Reading an antibody interface on the addiction module antidote protein

The surface covered by this antibody Fv on the addiction module antidote protein comprises a loop near the N-terminus and the helices that follow it. Aromatic and aliphatic side chains lie there among acidic ones.

Target sequence: MTTKTTLFDAADYLDTPERQVAYITAALKSGDADFVRDALGLVARARGMADIAKKAGLNRESLYKALGETGNPEFGTVMRIVNALGLTLSARQAPSGPAPKRRRTA

Starting design: VH: EVQLVQSGAEVKKPGSSVKVSCKASGYTFTGYRYSWVRQAPGQGLEWMGVIKPSTGATNYAQKFQGRVTITADESTSTAYMELSSLRSEDTAVYYCARLNPKYALLLDYWGQGTLVTVSS VL: NFMLTQPHSVSESPGKTVTISCTRSSGSIERSYVQWYQQRPGSAPTTVIYENSLRPSGVPDRFSGSIDSSSNSASLTISGLKTEDEADYYCQSLDLSLEIVVFGGGTKLTVL

Predicted complex (target, then binder):
Amino acid sequence: MTTKTTLFDAADYLDTPERQVAYITAALKSGDADFVRDALGLVARARGMADIAKKAGLNRESLYKALGETGNPEFGTVMRIVNALGLTLSARQAPSGPAPKRRRTA
Amino acid sequence: EVQLVQSGAEVKKPGSSVKVSCKASGYTFTGYRYSWVRQAPGQGLEWMGVIKPSTGATNYAQKFQGRVTITADESTSTAYMELSSLRSEDTAVYYCARLNPKYALLLDYWGQGTLVTVSS
Amino acid sequence: NFMLTQPHSVSESPGKTVTISCTRSSGSIERSYVQWYQQRPGSAPTTVIYENSLRPSGVPDRFSGSIDSSSNSASLTISGLKTEDEADYYCQSLDLSLEIVVFGGGTKLTVL
Repeated sequence: MTTKTTLFDAADYLDTPERQVAYITAALKSGDADFVRDALGLVARARGMADIAKKAGLNRESLYKALGETGNPEFGTVMRIVNALGLTLSARQAPSGPAPKRRRTA
Repeated sequence: EVQLVQSGAEVKKPGSSVKVSCKASGYTFTGYRYSWVRQAPGQGLEWMGVIKPSTGATNYAQKFQGRVTITADESTSTAYMELSSLRSEDTAVYYCARLNPKYALLLDYWGQGTLVTVSS
Repeated sequence: NFMLTQPHSVSESPGKTVTISCTRSSGSIERSYVQWYQQRPGSAPTTVIYENSLRPSGVPDRFSGSIDSSSNSASLTISGLKTEDEADYYCQSLDLSLEIVVFGGGTKLTVL
């Protein structure tokens, strides 16, 4: 048996719903599908994989595969996981605040 | 008062080993993790590895795998880093730093550094 | 794994503003919790920014941090530059889900 040595109990840093939501939000803002998958997986671990799988209508192994390093879950599966985490998605226009320099108007 | 106090400077010959200590005080030792970071003269910071003293779990940077051993002694609140098969390019200041699990593994307190010189 | 790239050096006059960049080579910068450390010669590093934009107690508010997804980078901005700010600055990233810690190569800030 190969024992993975891990020193960042990463789920321990996501110990409140507010931190969990902030992390998923950062992943969604990134537009990086692999990061979104990884973030959902980490938050699901923090809340309990067995419980989240049950709420999503998946067995635990299916949840692990869907959110694993090479997983590519269908969007329907992603939405079931989001709902199982007690979250809703909404869309916002990206802000056009003062921070970015205006380089183009086209 | 949070403090990390490291052992004194060492001069070593190539092929030997060095063990640097890092004694913590002012807080609960096992509530944190401890990283070792080195800095060669005129160079940047290089992460070597980390230990979680409560479990003894370690993770090492690939560059040092097989040569570095990081340990902790809860009874003395001390972390240790041992580097074997020393070469001249291992000449550096070696820092211990406390990883704060509350703030995204921020290295929030650093030891004063230990100069290890490897020369013939 | 990934690398963090910083400019080797930057310089600016007292009272002005300088920005030090930290670009992530692969994967989104949004995956990173970015810390910034200040190091003066002969001293251990100290934290000036953590979790992208937060300041530890005792760090002046003229130090600020941000991340930018479009350039895939983090930035440390120092306004009202003082001669005491002359130091080496390192970014450090924790990618929480990959469980990876990476340091940038460091930037020497010179205050002319």

Numbering is sequential along each chain, and residues without a heavy-chain or light-chain label belong to the target. All structures are predicted, and every outcome comes from comparing computed interfaces, not from measurement. Each variant is made from the working design, initially the starting design, and replaces it only by ranking higher.

1. Light-chain E30T + R31S ranks far lower. In CDR-L1, the original glutamate rests against S30, while the arginine lies on F35 and forms a salt bridge with D38. Serine cannot supply that charge, but the variant has no reliable pose, and either edit may be responsible.

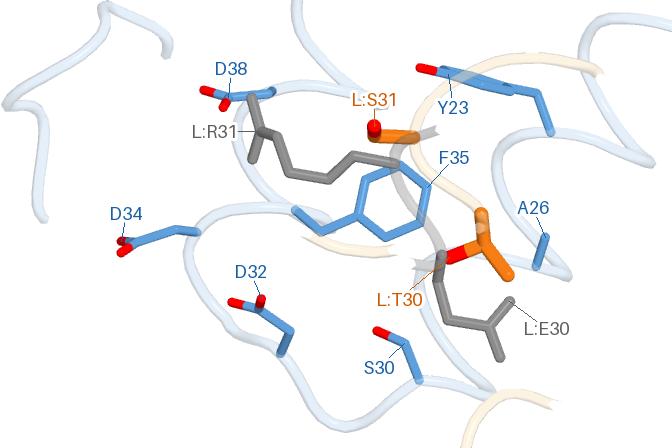
Light-chain E30T + R31S, with old side chains gray, new ones orange and target residues, including S30, F35 and D38, blue. In every panel, a dashed line is a polar contact in that particular model; the description keeps to bonds found in a majority of the models.

2. Heavy-chain N100D + light-chain R31L is disfavored by the calculation. The CDR-H3 asparagine has no steady target contact, so suspicion falls on losing the arginine's pairing with D38. With both edits present and the placement uncertain, this remains an inference.

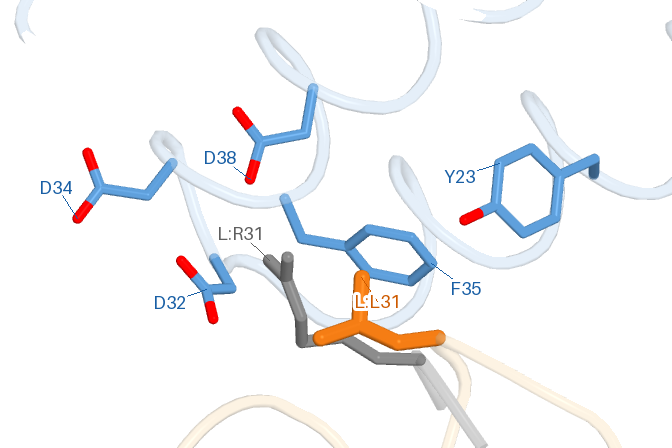
Light-chain R31L laid onto the working design's pose, near F35 and D38.

3. Heavy-chain V50I + light-chain L94N ranks much lower. The CDR-H2 valine touches L7 and the CDR-L3 leucine touches F8. Extra bulk or a polar amide could disturb this hydrophobic patch, though no dependable structure shows which.

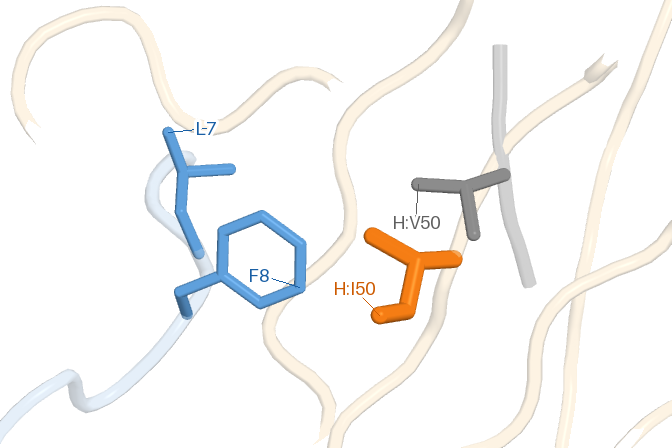
Heavy-chain V50I beside L7 and F8.

4. Light-chain Y33N + L96N is strongly disfavored. The CDR-L1 tyrosine originally meets Y23, and the CDR-L3 leucine sits among Y13, L14 and Y23. The variant cannot be placed with confidence, but small polar side chains would plausibly cover this surface poorly.

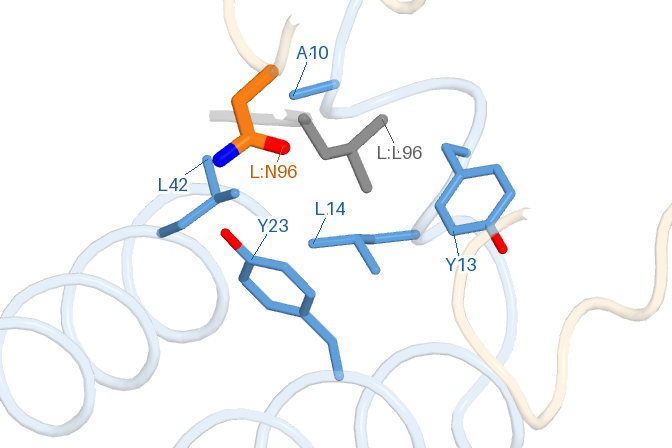
Light-chain L96N among Y13, L14 and Y23.

5. Light-chain S97A leaves the ranking about the same. This CDR-L3 position still touches D38 and gains a backbone hydrogen bond to Y23. Elsewhere, heavy-chain K52 pairs with D12 while heavy-chain N59 loses its packing against L7. The hydroxyl appears dispensable, but the working design keeps its serine.

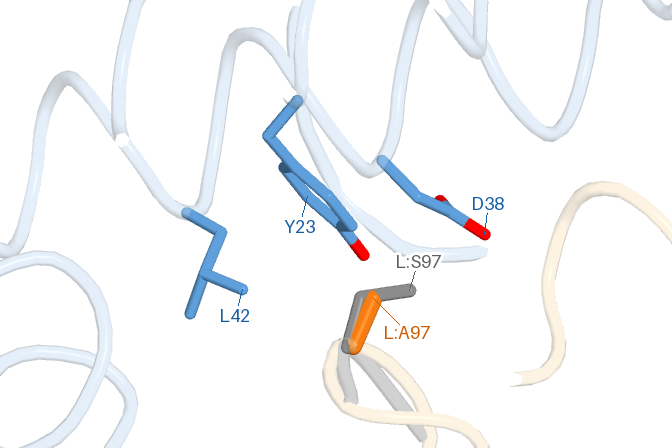
Light-chain S97A with Y23, D38 and L42.

6. With heavy-chain K102W, the design ranks lower. The CDR-H3 lysine only grazes Y13 and R19, and the tryptophan variant yields no trustworthy pose, so the contacts do not explain the drop.

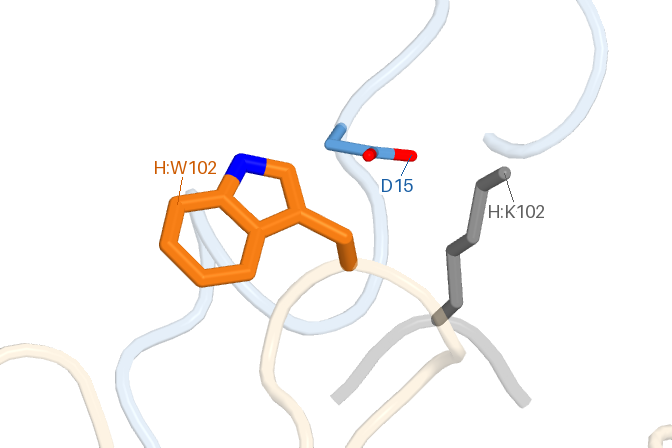
Heavy-chain K102W near D15.

7. Light-chain Y33M ranks about level with the working design. Methionine lies against Y13, whereas tyrosine meets Y23. Light-chain E99 gains hydrogen bonds to the backbone of L7 and F8, heavy-chain V50 reaches F8, and light-chain L96 loses L14. These changes may offset one another.

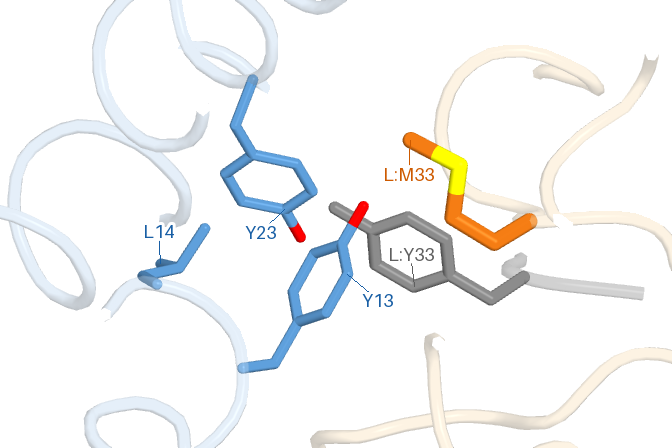
Light-chain Y33M with Y13, L14 and Y23.

8. For heavy-chain I51M + light-chain L98V, the ranking is far lower. Neither original residue, in CDR-H2 and CDR-L3 respectively, touches the target consistently, and the variant's placement is uncertain. Contacts offer no explanation, although an effect on loop shape is possible.

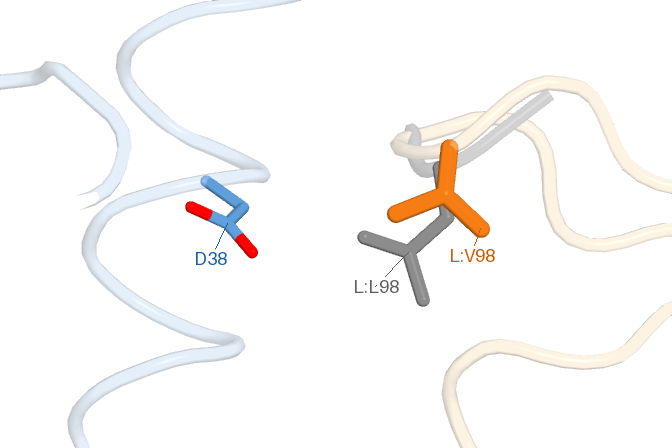
Light-chain L98V laid onto the working design's pose, near D38.

9. Heavy-chain R33F + light-chain L94V ranks higher and becomes the working design. In CDR-H1, arginine's hydrogen bond to the L7 backbone gives way to a ring packed against L7 and F8, while the light-chain valine retains contact with F8. The pose shifts: heavy-chain L99 reaches F8, heavy-chain K102 pairs with D12 and light-chain S28 meets F35, as some light-chain contacts with S30, Y23 and L14 disappear. Hydrophobic coverage of the target loop is a plausible benefit, but neither edit can take the credit alone.

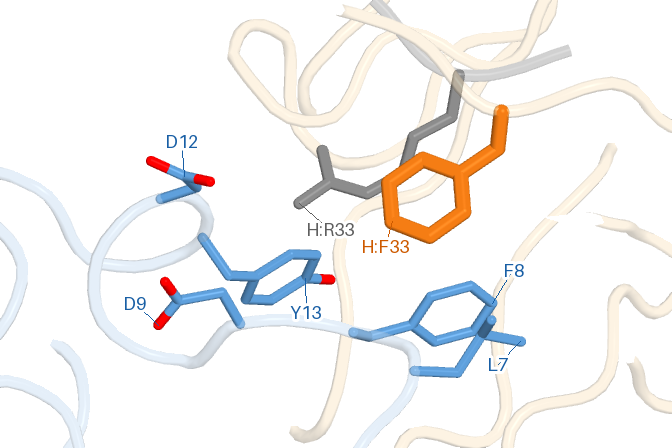
Heavy-chain R33F near L7, F8, D12 and Y13.

10. Light-chain E30T, now on its own, is disfavored. Glutamate lies against A26 and F35 in the working design, and the shorter threonine keeps only F35. The pose also moves, and the salt bridge from heavy-chain K102 to D12 is lost. The longer side chain may help hold the binder's orientation.

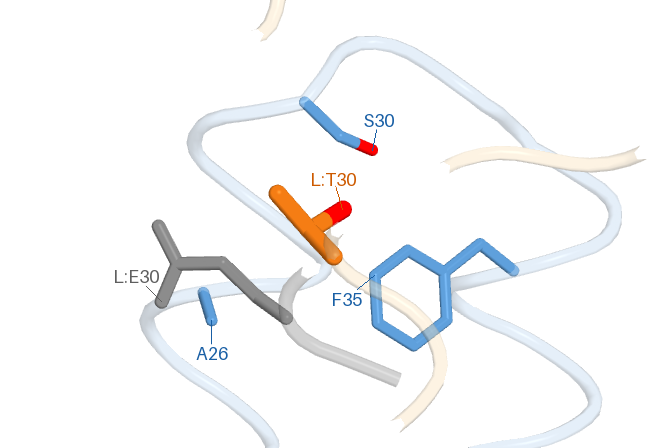
Light-chain E30T with A26, S30 and F35.

11. Heavy-chain F33L is strongly favored by the calculation and is carried forward. Leucine touches L7 and F8 just as phenylalanine does. The gains lie elsewhere, with heavy-chain T55 and A57 meeting T5 and light-chain V94 reaching Y13. A smaller hydrophobic side chain may let neighboring residues settle closer to the target.

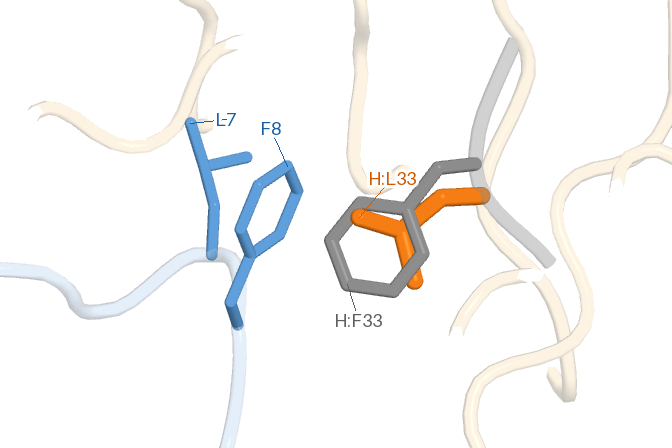
Heavy-chain F33L beside L7 and F8.

12. Heavy-chain A104R ranks higher and joins the working design. Alanine at this CDR-H3 position touches only Y13. Arginine keeps that contact, hydrogen-bonds to the backbone of D12 and Y13, and forms a salt bridge with D15. It also lies against R19, bringing like charges close, but the new polar interactions appear to outweigh that cost.

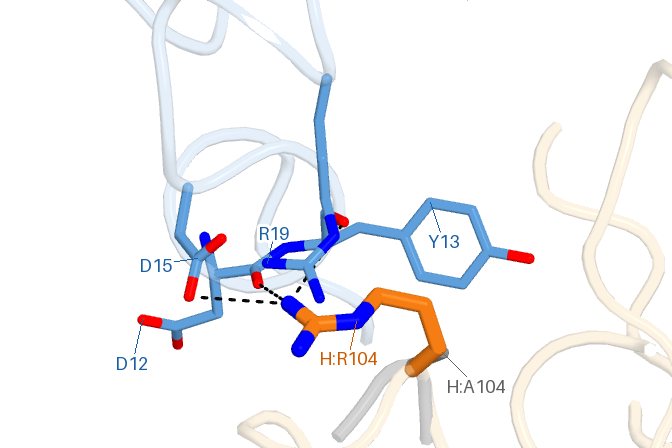
Heavy-chain A104R with D12, Y13, D15 and R19.

13. Heavy-chain R104F + light-chain E99D ranks far lower. In a shifted pose, phenylalanine touches A10, Y13 and Y23 but cannot reproduce arginine's polar bonds, although heavy-chain K102 takes over those to D12 and D15. In CDR-L3, the shorter aspartate preserves glutamate's hydrogen bonds to the L7 and F8 backbone but loses T6. Either edit could account for the fall.

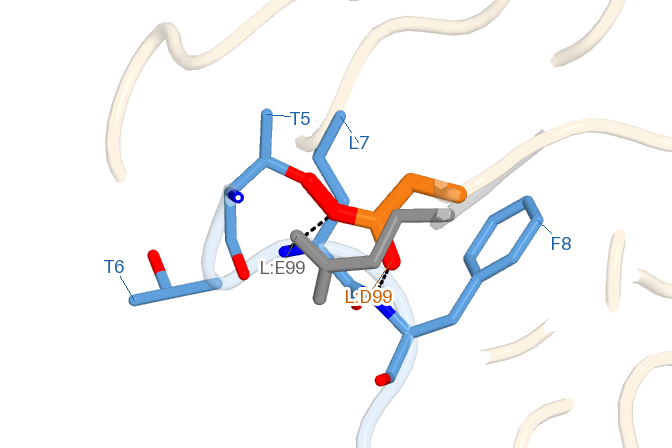
Light-chain E99D alongside T5, T6, L7 and F8.

14. Heavy-chain N59R makes little difference to the ranking. The CDR-H2 asparagine only brushes L7, whereas arginine packs against it and hydrogen-bonds to the T5 backbone. Its charge also approaches K4, and repulsion may cancel the gain. The edit is not kept.

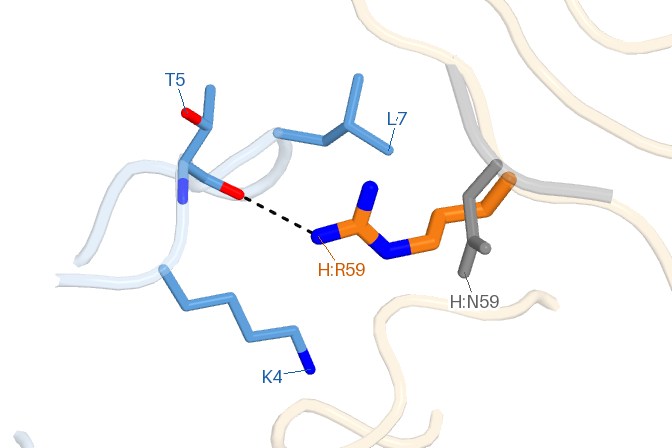
Heavy-chain N59R near K4, T5 and L7.

15. With light-chain R31I + E99L, the design ranks much lower. Isoleucine touches A22 and Y23, giving up F35 and the D38 salt bridge. Leucine meets K4 and F8 without glutamate's hydrogen bonds to the loop backbone. The pose shifts, and the new contacts apparently fail to make up for the combined losses.

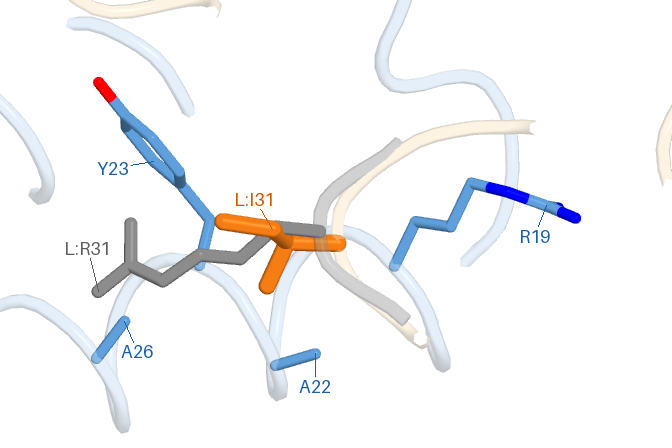
Light-chain R31I near A22 and Y23, with the working design laid onto the variant's pose.

16. Light-chain L96F is neither favored nor disfavored. The ring retains leucine's contacts with F8, Y13 and L42 and adds D9 and A10. The site seems to have room for a larger hydrophobic group without rewarding it, so leucine stays.

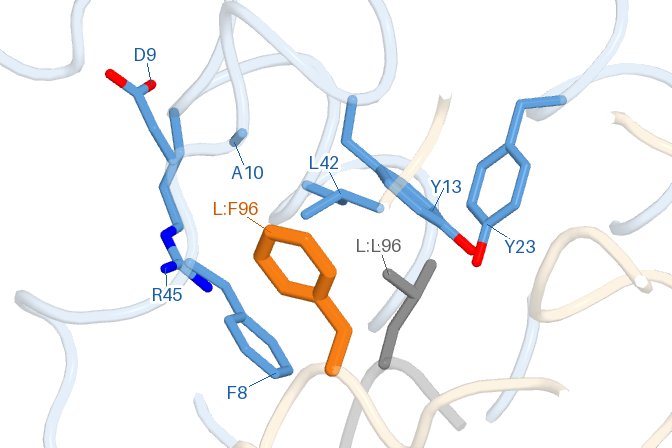
Light-chain L96F among F8, D9, A10, Y13 and L42.

17. Light-chain Y33L is heavily disfavored. Leucine still touches Y13, but the backbone hydrogen bond to that residue disappears, and heavy-chain R104 loses its bonds to D12 and D15. The tyrosine may help position that arginine, which would fit the tolerance of methionine in variant 7, where the arginine is absent.

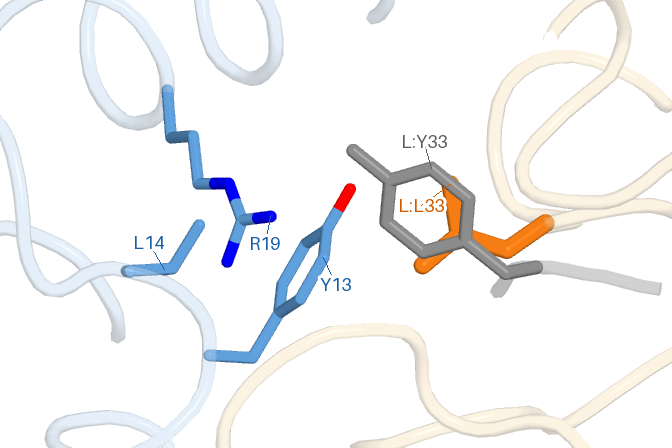
Light-chain Y33L with Y13, L14 and R19.

18. Heavy-chain L105F + light-chain R31S ranks far below the working design. The CDR-H3 phenylalanine keeps F8 and Y13 and adds D12. Serine still touches Y23 and F35, but the D38 salt bridge and the backbone hydrogen bond to Y23 vanish, and light-chain E30 leaves F35. The missing charge is a plausible cause, though the larger ring may contribute.

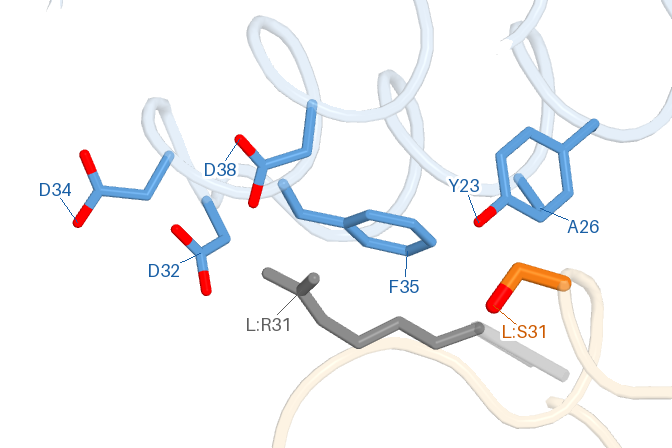
Light-chain R31S near Y23, F35 and D38.

The best design overall is variant 12, which ranks far higher than the start and has a confidently predicted interface. Relative to the start, it carries heavy-chain R33L + A104R and light-chain L94V.

Final design: VH: EVQLVQSGAEVKKPGSSVKVSCKASGYTFTGYLYSWVRQAPGQGLEWMGVIKPSTGATNYAQKFQGRVTITADESTSTAYMELSSLRSEDTAVYYCARLNPKYRLLLDYWGQGTLVTVSS VL: NFMLTQPHSVSESPGKTVTISCTRSSGSIERSYVQWYQQRPGSAPTTVIYENSLRPSGVPDRFSGSIDSSSNSASLTISGLKTEDEADYYCQSVDLSLEIVVFGGGTKLTVL

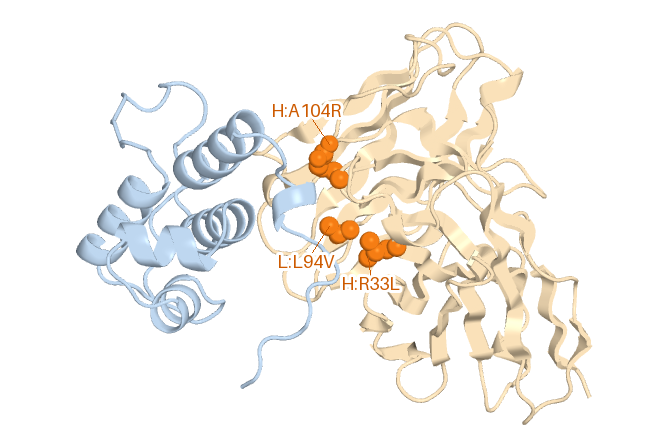
The final complex, with the target pale blue, the binder pale orange and side chains that differ from the start as orange spheres.

On this target, the predictions favor compact hydrophobic side chains around L7 and F8. Heavy-chain L33, V50, L99 and L105 and light-chain V94 and L96 provide that cover. Leucine is much preferred to phenylalanine at heavy-chain position 33, while either serves at light-chain position 96.

Around this patch, the predictions favor long polar side chains: heavy-chain R104 for D15 and the nearby backbone, light-chain Y33 against Y13, and light-chain E30 across A26 and F35. Light-chain R31, paired with D38, and light-chain E99, bonded to the loop backbone, also look worth keeping, although neither is edited alone. The changes to avoid are shortening these residues or trading their polar groups for hydrophobic ones, and placing tryptophan at heavy-chain position 102. Extra contacts alone do not ensure stronger predicted binding.